# Substitutions in a minibinder against maleate isomerase

The starting design was an 86-residue minibinder whose β-strands lay across a loop and neighboring helices of its target, maleate isomerase.

Target sequence: MAEPEPDSDTDRNDRGDSGRRGRLGLIVPSSNATAEPEFRDYLPDSITVHGARMALESVTVDELDAMSDDAARAAELLGHADVDAVAYACTTGSLIHGPGFDAELEDRLERAAGVPAVATARSVVRALEALDAERIAVATPYTDELDEKEREFLDAAGFEVAALDGRGLAANAAIGELAPTDARDQVTDLIGSDIDDLDAVFVSCTNYRSLAAVEGLEADLGLPVVTSNGATLWDVCGAAGFEADGPGALFDRGRDR

Starting design: MNIEDIELLKSFSMYLDGKKRKAFSFKHKKKRIVFFALVFEDEIEIKAIDQKTYEMYSETFDFKKSEVDNIDLIKEKALKVLELFD

Binder residues L9, F12, M14, V34 and F36 gathered around the target loop from H97 to F101, while binder K47 paired with target E104 and D107. All structures and outcomes here come from computation, not measurement.

## F to N at position 36

Binder F36 rested against target G100, F101 and E104. With asparagine there, the design was predicted to underperform the start, and no reliable pose emerged. The small amide probably could not replace the ring's broad nonpolar surface.

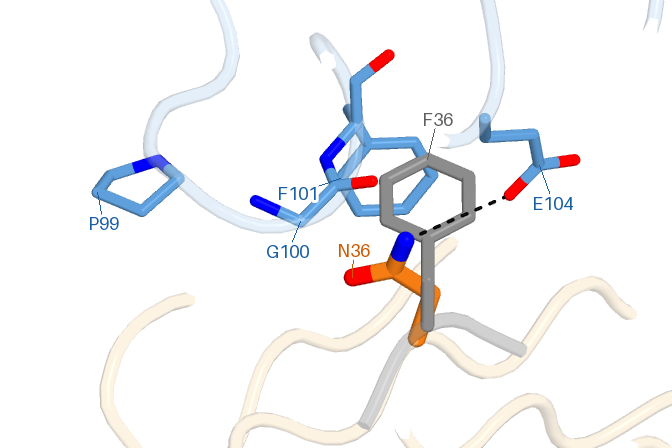
F to N at position 36 (old side chain gray, new orange), with target P99, G100, F101 and E104 in blue. Dashes in these pictures mark polar contacts in a single prediction; the text goes by what most predictions agree on, which may be fewer bonds.

## K to V at position 10, S to M at 25, F to Y at 36

Binder K10 and S25 hydrogen-bonded to the target backbone at I96 and P99 respectively, and F36 covered target G100 and F101. The substitutions were predicted to be unfavorable. Without a dependable pose, lost hydrogen bonds could not be separated from added bulk as causes.

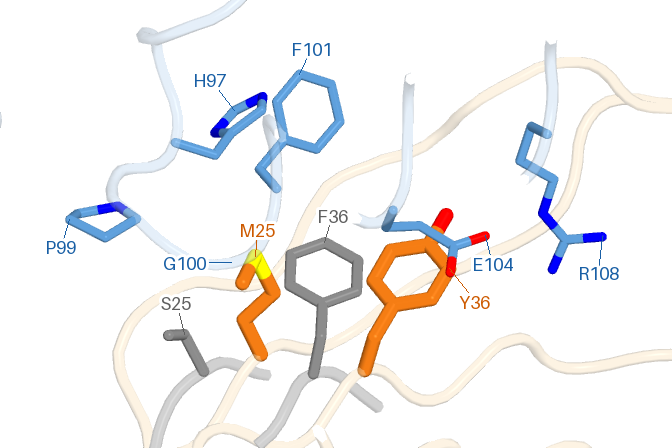
F to Y at position 36 and S to M at 25, near target P99 and F101.

## D to E at position 17

Binder D17 hydrogen-bonded to target D69 through its backbone. Lengthening the side chain made predicted binding about the same, and aspartate stayed. E17 only grazed target D69, suggesting that the bond mattered little.

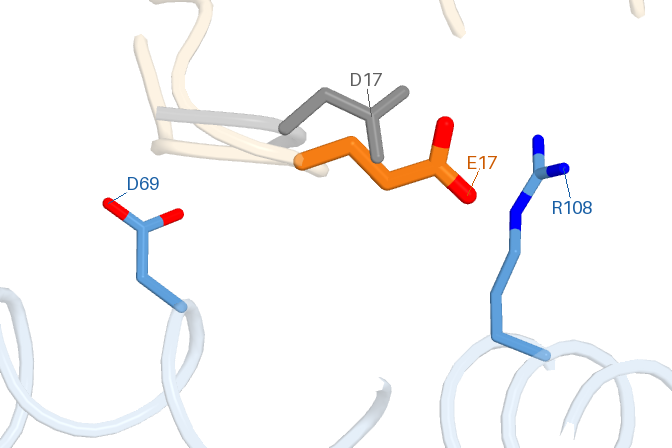
D to E at position 17, near target D69 and R108.

## L to D at position 16, Y to Q at 54, M to K at 56

Binder L16 touched target R108, Y54 met target R122 and E129, and M56 touched target D107. The substitutions yielded a tighter predicted binder, which became the running best.

Binder D16 and K56 formed salt bridges with target R108 and D107 respectively, while Q54 hydrogen-bonded to target R122 and lay against R126. Complementary charges may have helped, although no substitution was isolated.

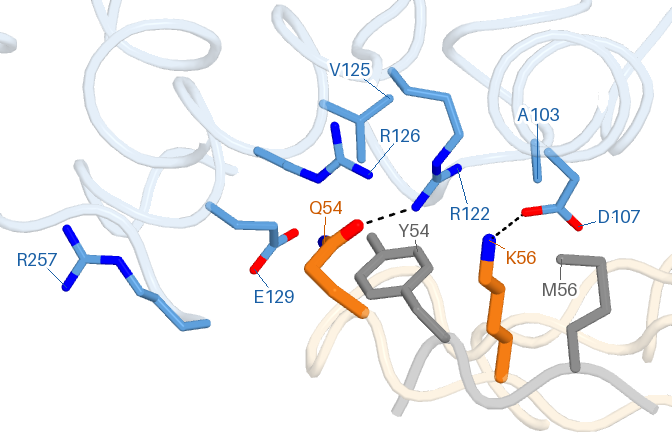
Y to Q at position 54 and M to K at 56, near target D107, R122 and R126.

## Q to N at position 51

Binder Q51 hydrogen-bonded to target R122 and touched A157. Predicted affinity improved with asparagine, which was kept. N51 preserved both contacts and added target V125, though binder Q54 lost its hydrogen bond. The shorter amide apparently fitted more snugly.

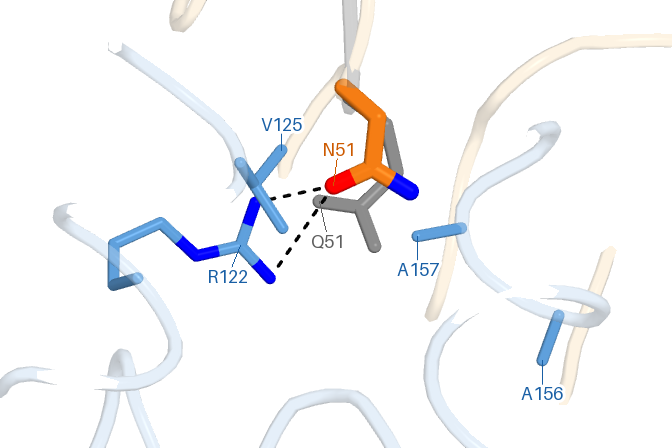
Q to N at position 51, near target R122, V125 and A157.

## D to G at position 17, F to R at 36, K to Q at 52

Binder D17 grazed target D69, F36 covered the target loop, and K52 paired with target E129. Predicted binding afterward was far weaker, with no trustworthy pose. Putting charge in place of the ring was a plausible cause, as was removing the salt bridge.

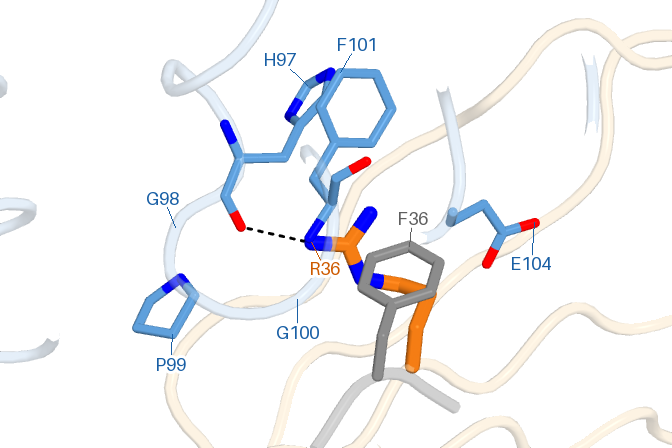
F to R at position 36, near target G100, F101 and E104.

## F to K at position 36, Q to K at 54

Binder F36 sat on the target loop, and Q54 on target R126. With both lysines, the design was expected to fall far behind the running best and could not be placed reliably. Losing the ring and bringing positive charge toward an arginine may both have hurt.

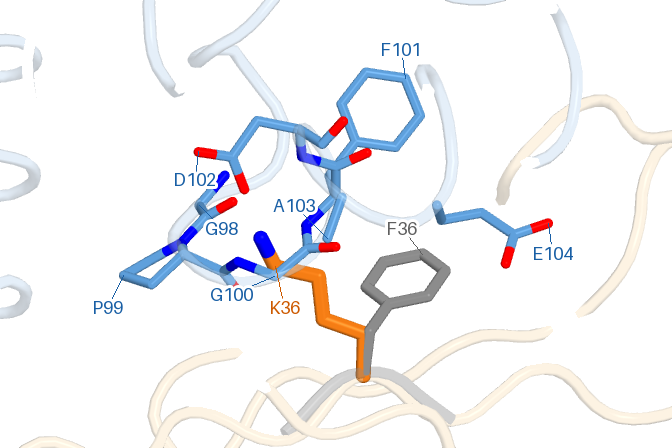
F to K at position 36, overlaid on the earlier design's pose, near target G100, F101 and E104.

## K to Y at position 10, I to V at 49

Binder K10 contacted target I96 and H97, while I49 touched target A103 and R122. The pair was computed to be favorable and was carried forward.

Binder Y10 lay along target H97, G98 and P99 and hydrogen-bonded to E152, whereas V49 scarcely reached its old partners. Tyrosine plausibly suited a site offering both a surface for its ring and an acceptor for its hydroxyl, but its contribution was not isolated.

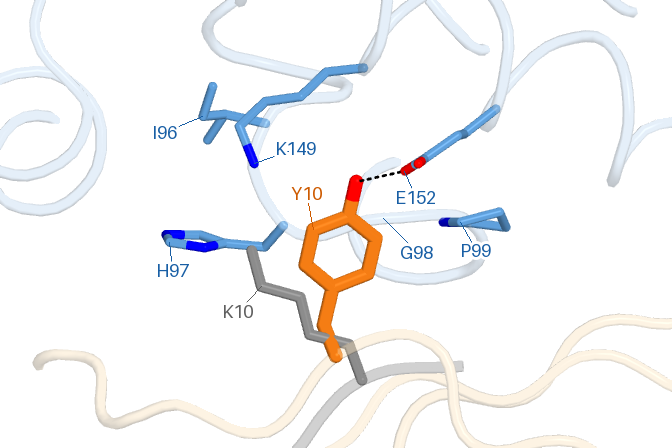
K to Y at position 10, near target H97, G98, P99 and E152.

## Y to S at position 10, Y to K at 15, Q to W at 54

Binder Y10 lined the target loop, the Y15 backbone bonded to target R108, and Q54 met target R122 and R126. The substitutions made modelled binding weaker.

Binder S10 only brushed target H97, K15 paired with target D69, and W54 touched target R126 and R257 without bonding to R122. The new contacts apparently did not repay those lost.

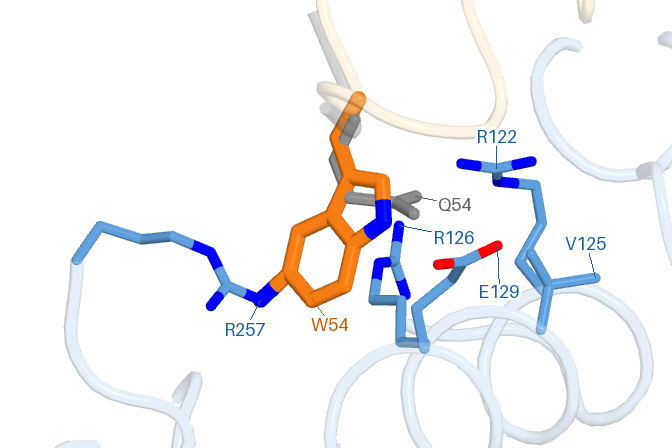
Q to W at position 54, near target R122, R126 and R257.

## K to N at position 56

Binder K56 formed a salt bridge with target D107. Asparagine yielded a design predicted to roughly equal the running best, so lysine remained. N56 hardly reached target D107, suggesting that this bridge was dispensable.

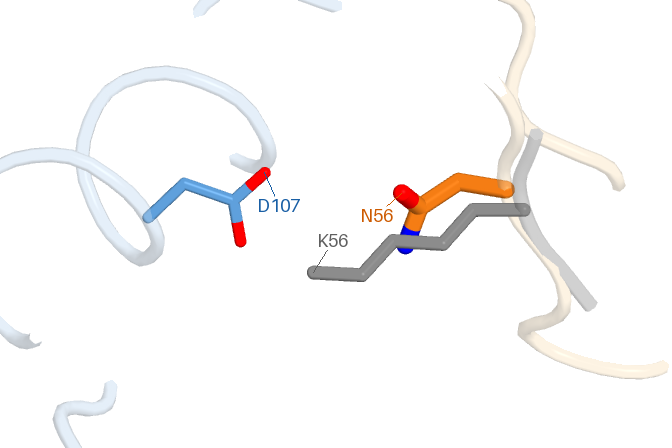
K to N at position 56, beside target D107.

## S to N at position 25

Binder S25 touched target G98 and bonded to the P99 backbone. Predicted affinity worsened with asparagine. N25 added a hydrogen bond to the target H97 backbone, but binder Y10 lost contact with that histidine, and binder Y15 and D16 lost some contact with target R108. The amide may have disturbed nearby packing.

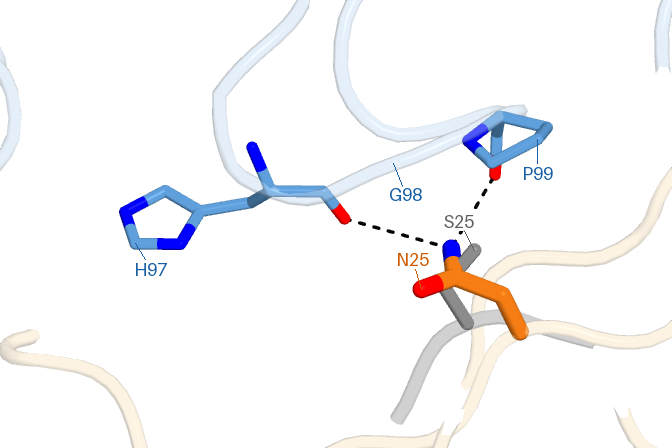
S to N at position 25, near target H97, G98 and P99.

## F to Y at position 12, Q to Y at 54

Binder F12 touched target H97, and Q54 met target R122 and R126. Computed binding after these substitutions was far weaker. No reliable pose was available to explain why, and the starting design had accommodated Y54.

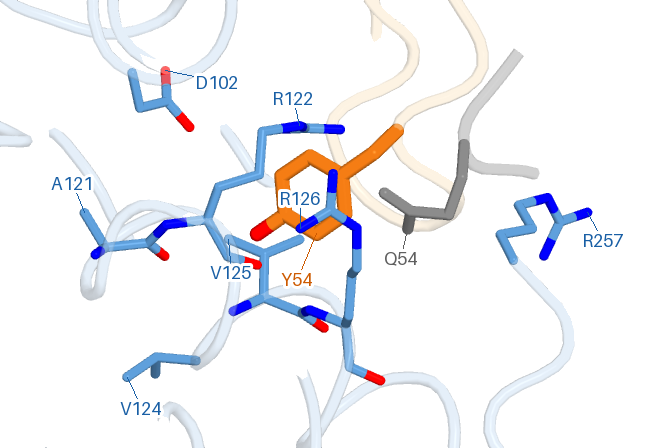
Q to Y at position 54, overlaid on the earlier design's pose, near target R122 and R126.

## K to Y at position 27, N to W at 51

Binder K27 paired with target D155, while N51 nestled among target R122, V125 and A157. With both aromatics, the design was predicted to trail the running best badly, and its placement was uncertain. A lost salt bridge or crowding by tryptophan could have been responsible.

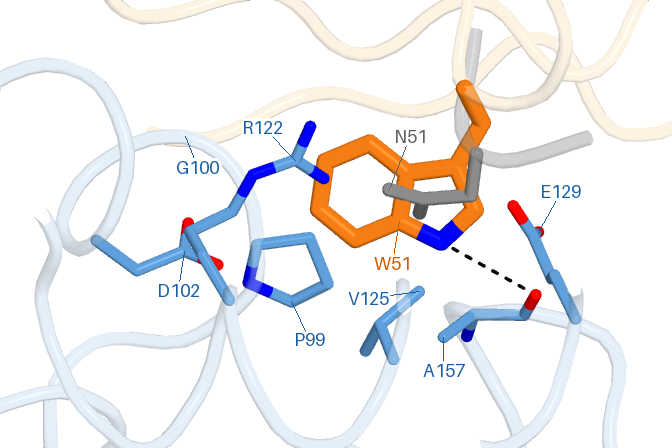
N to W at position 51, near target R122, V125 and A157.

## F to Y at position 12, R to V at 32, V to E at 34

Binder F12 touched target H97, R32 bonded to target E129 and the A157 backbone, and V34 touched target P99 and A156. The combination was predicted to be strongly unfavorable.

Binder Y12 added contact with target F101, but V32 lost both of arginine's bonds. Binder E34 paired with target R122 while approaching negatively charged D102. Lost bonds and repulsion probably outweighed the gains.

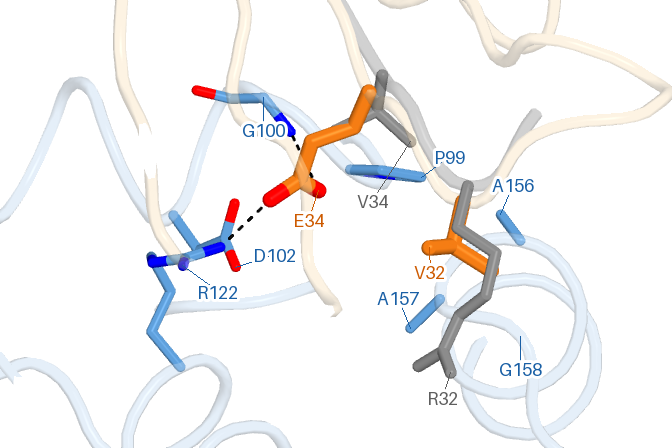
V to E at position 34 and R to V at 32, near target D102, R122 and A157.

## S to R at position 13, D to Y at 16

Binder S13 had no persistent target contact, and D16 paired with target R108. The substitutions left predicted binding essentially unchanged and were not kept. Binder R13 found no steady partner, while Y16 leaned on target R108 and hydrogen-bonded to R111. Binder D17 took over the salt bridge, perhaps compensating.

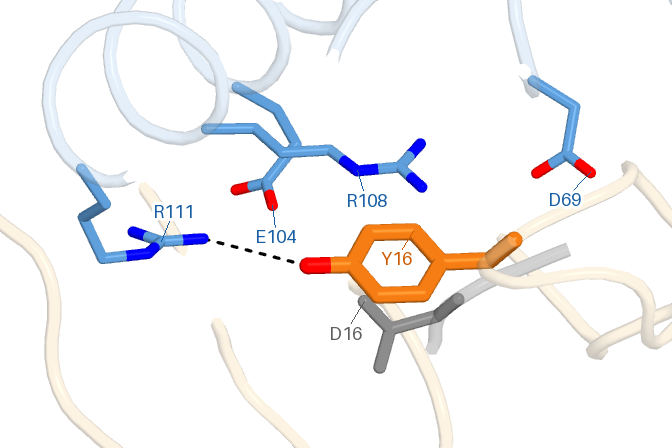
D to Y at position 16, near target R108 and R111.

## S to T at position 25

Binder S25 contacted target G98 and P99. Threonine yielded a tighter predicted binder, the new running best.

T25 bonded to the target H97 backbone and packed against target F101, which binder F12 now also reached. Asparagine had bonded to the same backbone without benefit, so packing by threonine's compact, branched side chain was the likelier explanation.

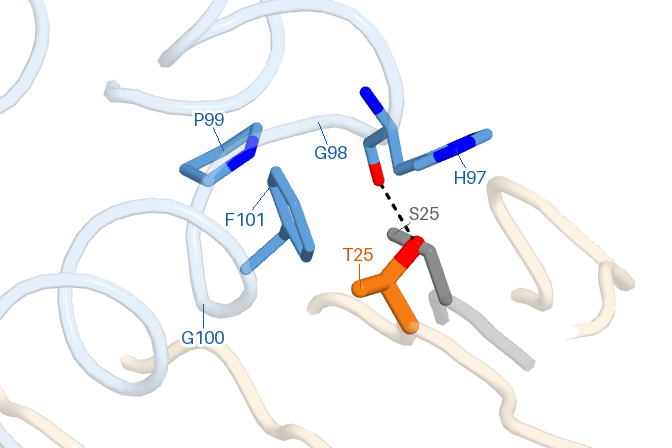
S to T at position 25, near target H97 and F101.

## F to M at position 12, D to I at 16, R to L at 32

Binder F12 touched target H97 and F101, while D16 and R32 paired with target R108 and E129 respectively. Predicted affinity worsened sharply. Binder M12 kept only target H97, and I16 and L32 merely touched target R108 and G158. Lost charge pairing and aromatic packing may both have contributed.

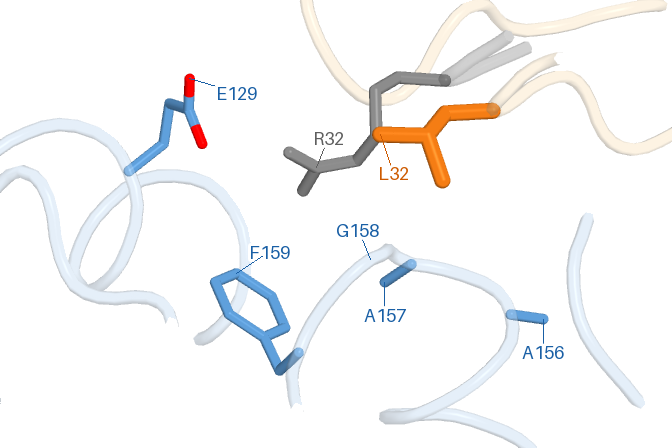
R to L at position 32, near target E129, A157 and G158.

## The final design and what the target favored

The best design was the one that introduced T25: MNIEDIELLYSFSMYDDGKKRKAFTFKHKKKRIVFFALVFEDEIEIKAVDNKTQEKYSETFDFKKSEVDNIDLIKEKALKVLELFD

It also carried Y10, D16, V49, N51, Q54 and K56, and was predicted to bind far better than the start, with a confidently modelled interface.

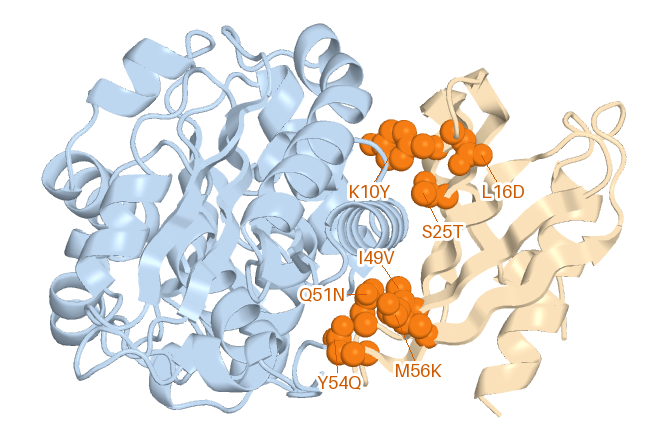
The final complex, with the target pale blue, the binder pale orange and substituted side chains as orange spheres.

The predictions favored covering the target's H97 to F101 loop with aromatics at binder positions 10, 12 and 36, threonine at 25 and a small nonpolar residue at 34. Around that core, they favored a short amide at binder position 51 and complementary charges: binder K27, R32 and K47 faced target D155, E129 and E104 respectively, though none was tested alone. Binder positions 16, 17 and 56 tolerated some change.

The predictions argued against replacing binder F36 or placing asparagine at 25. Less directly, because other substitutions came along, they disfavored changing binder F12 or R32, adding an acid at 34, or putting a bulky ring at 51.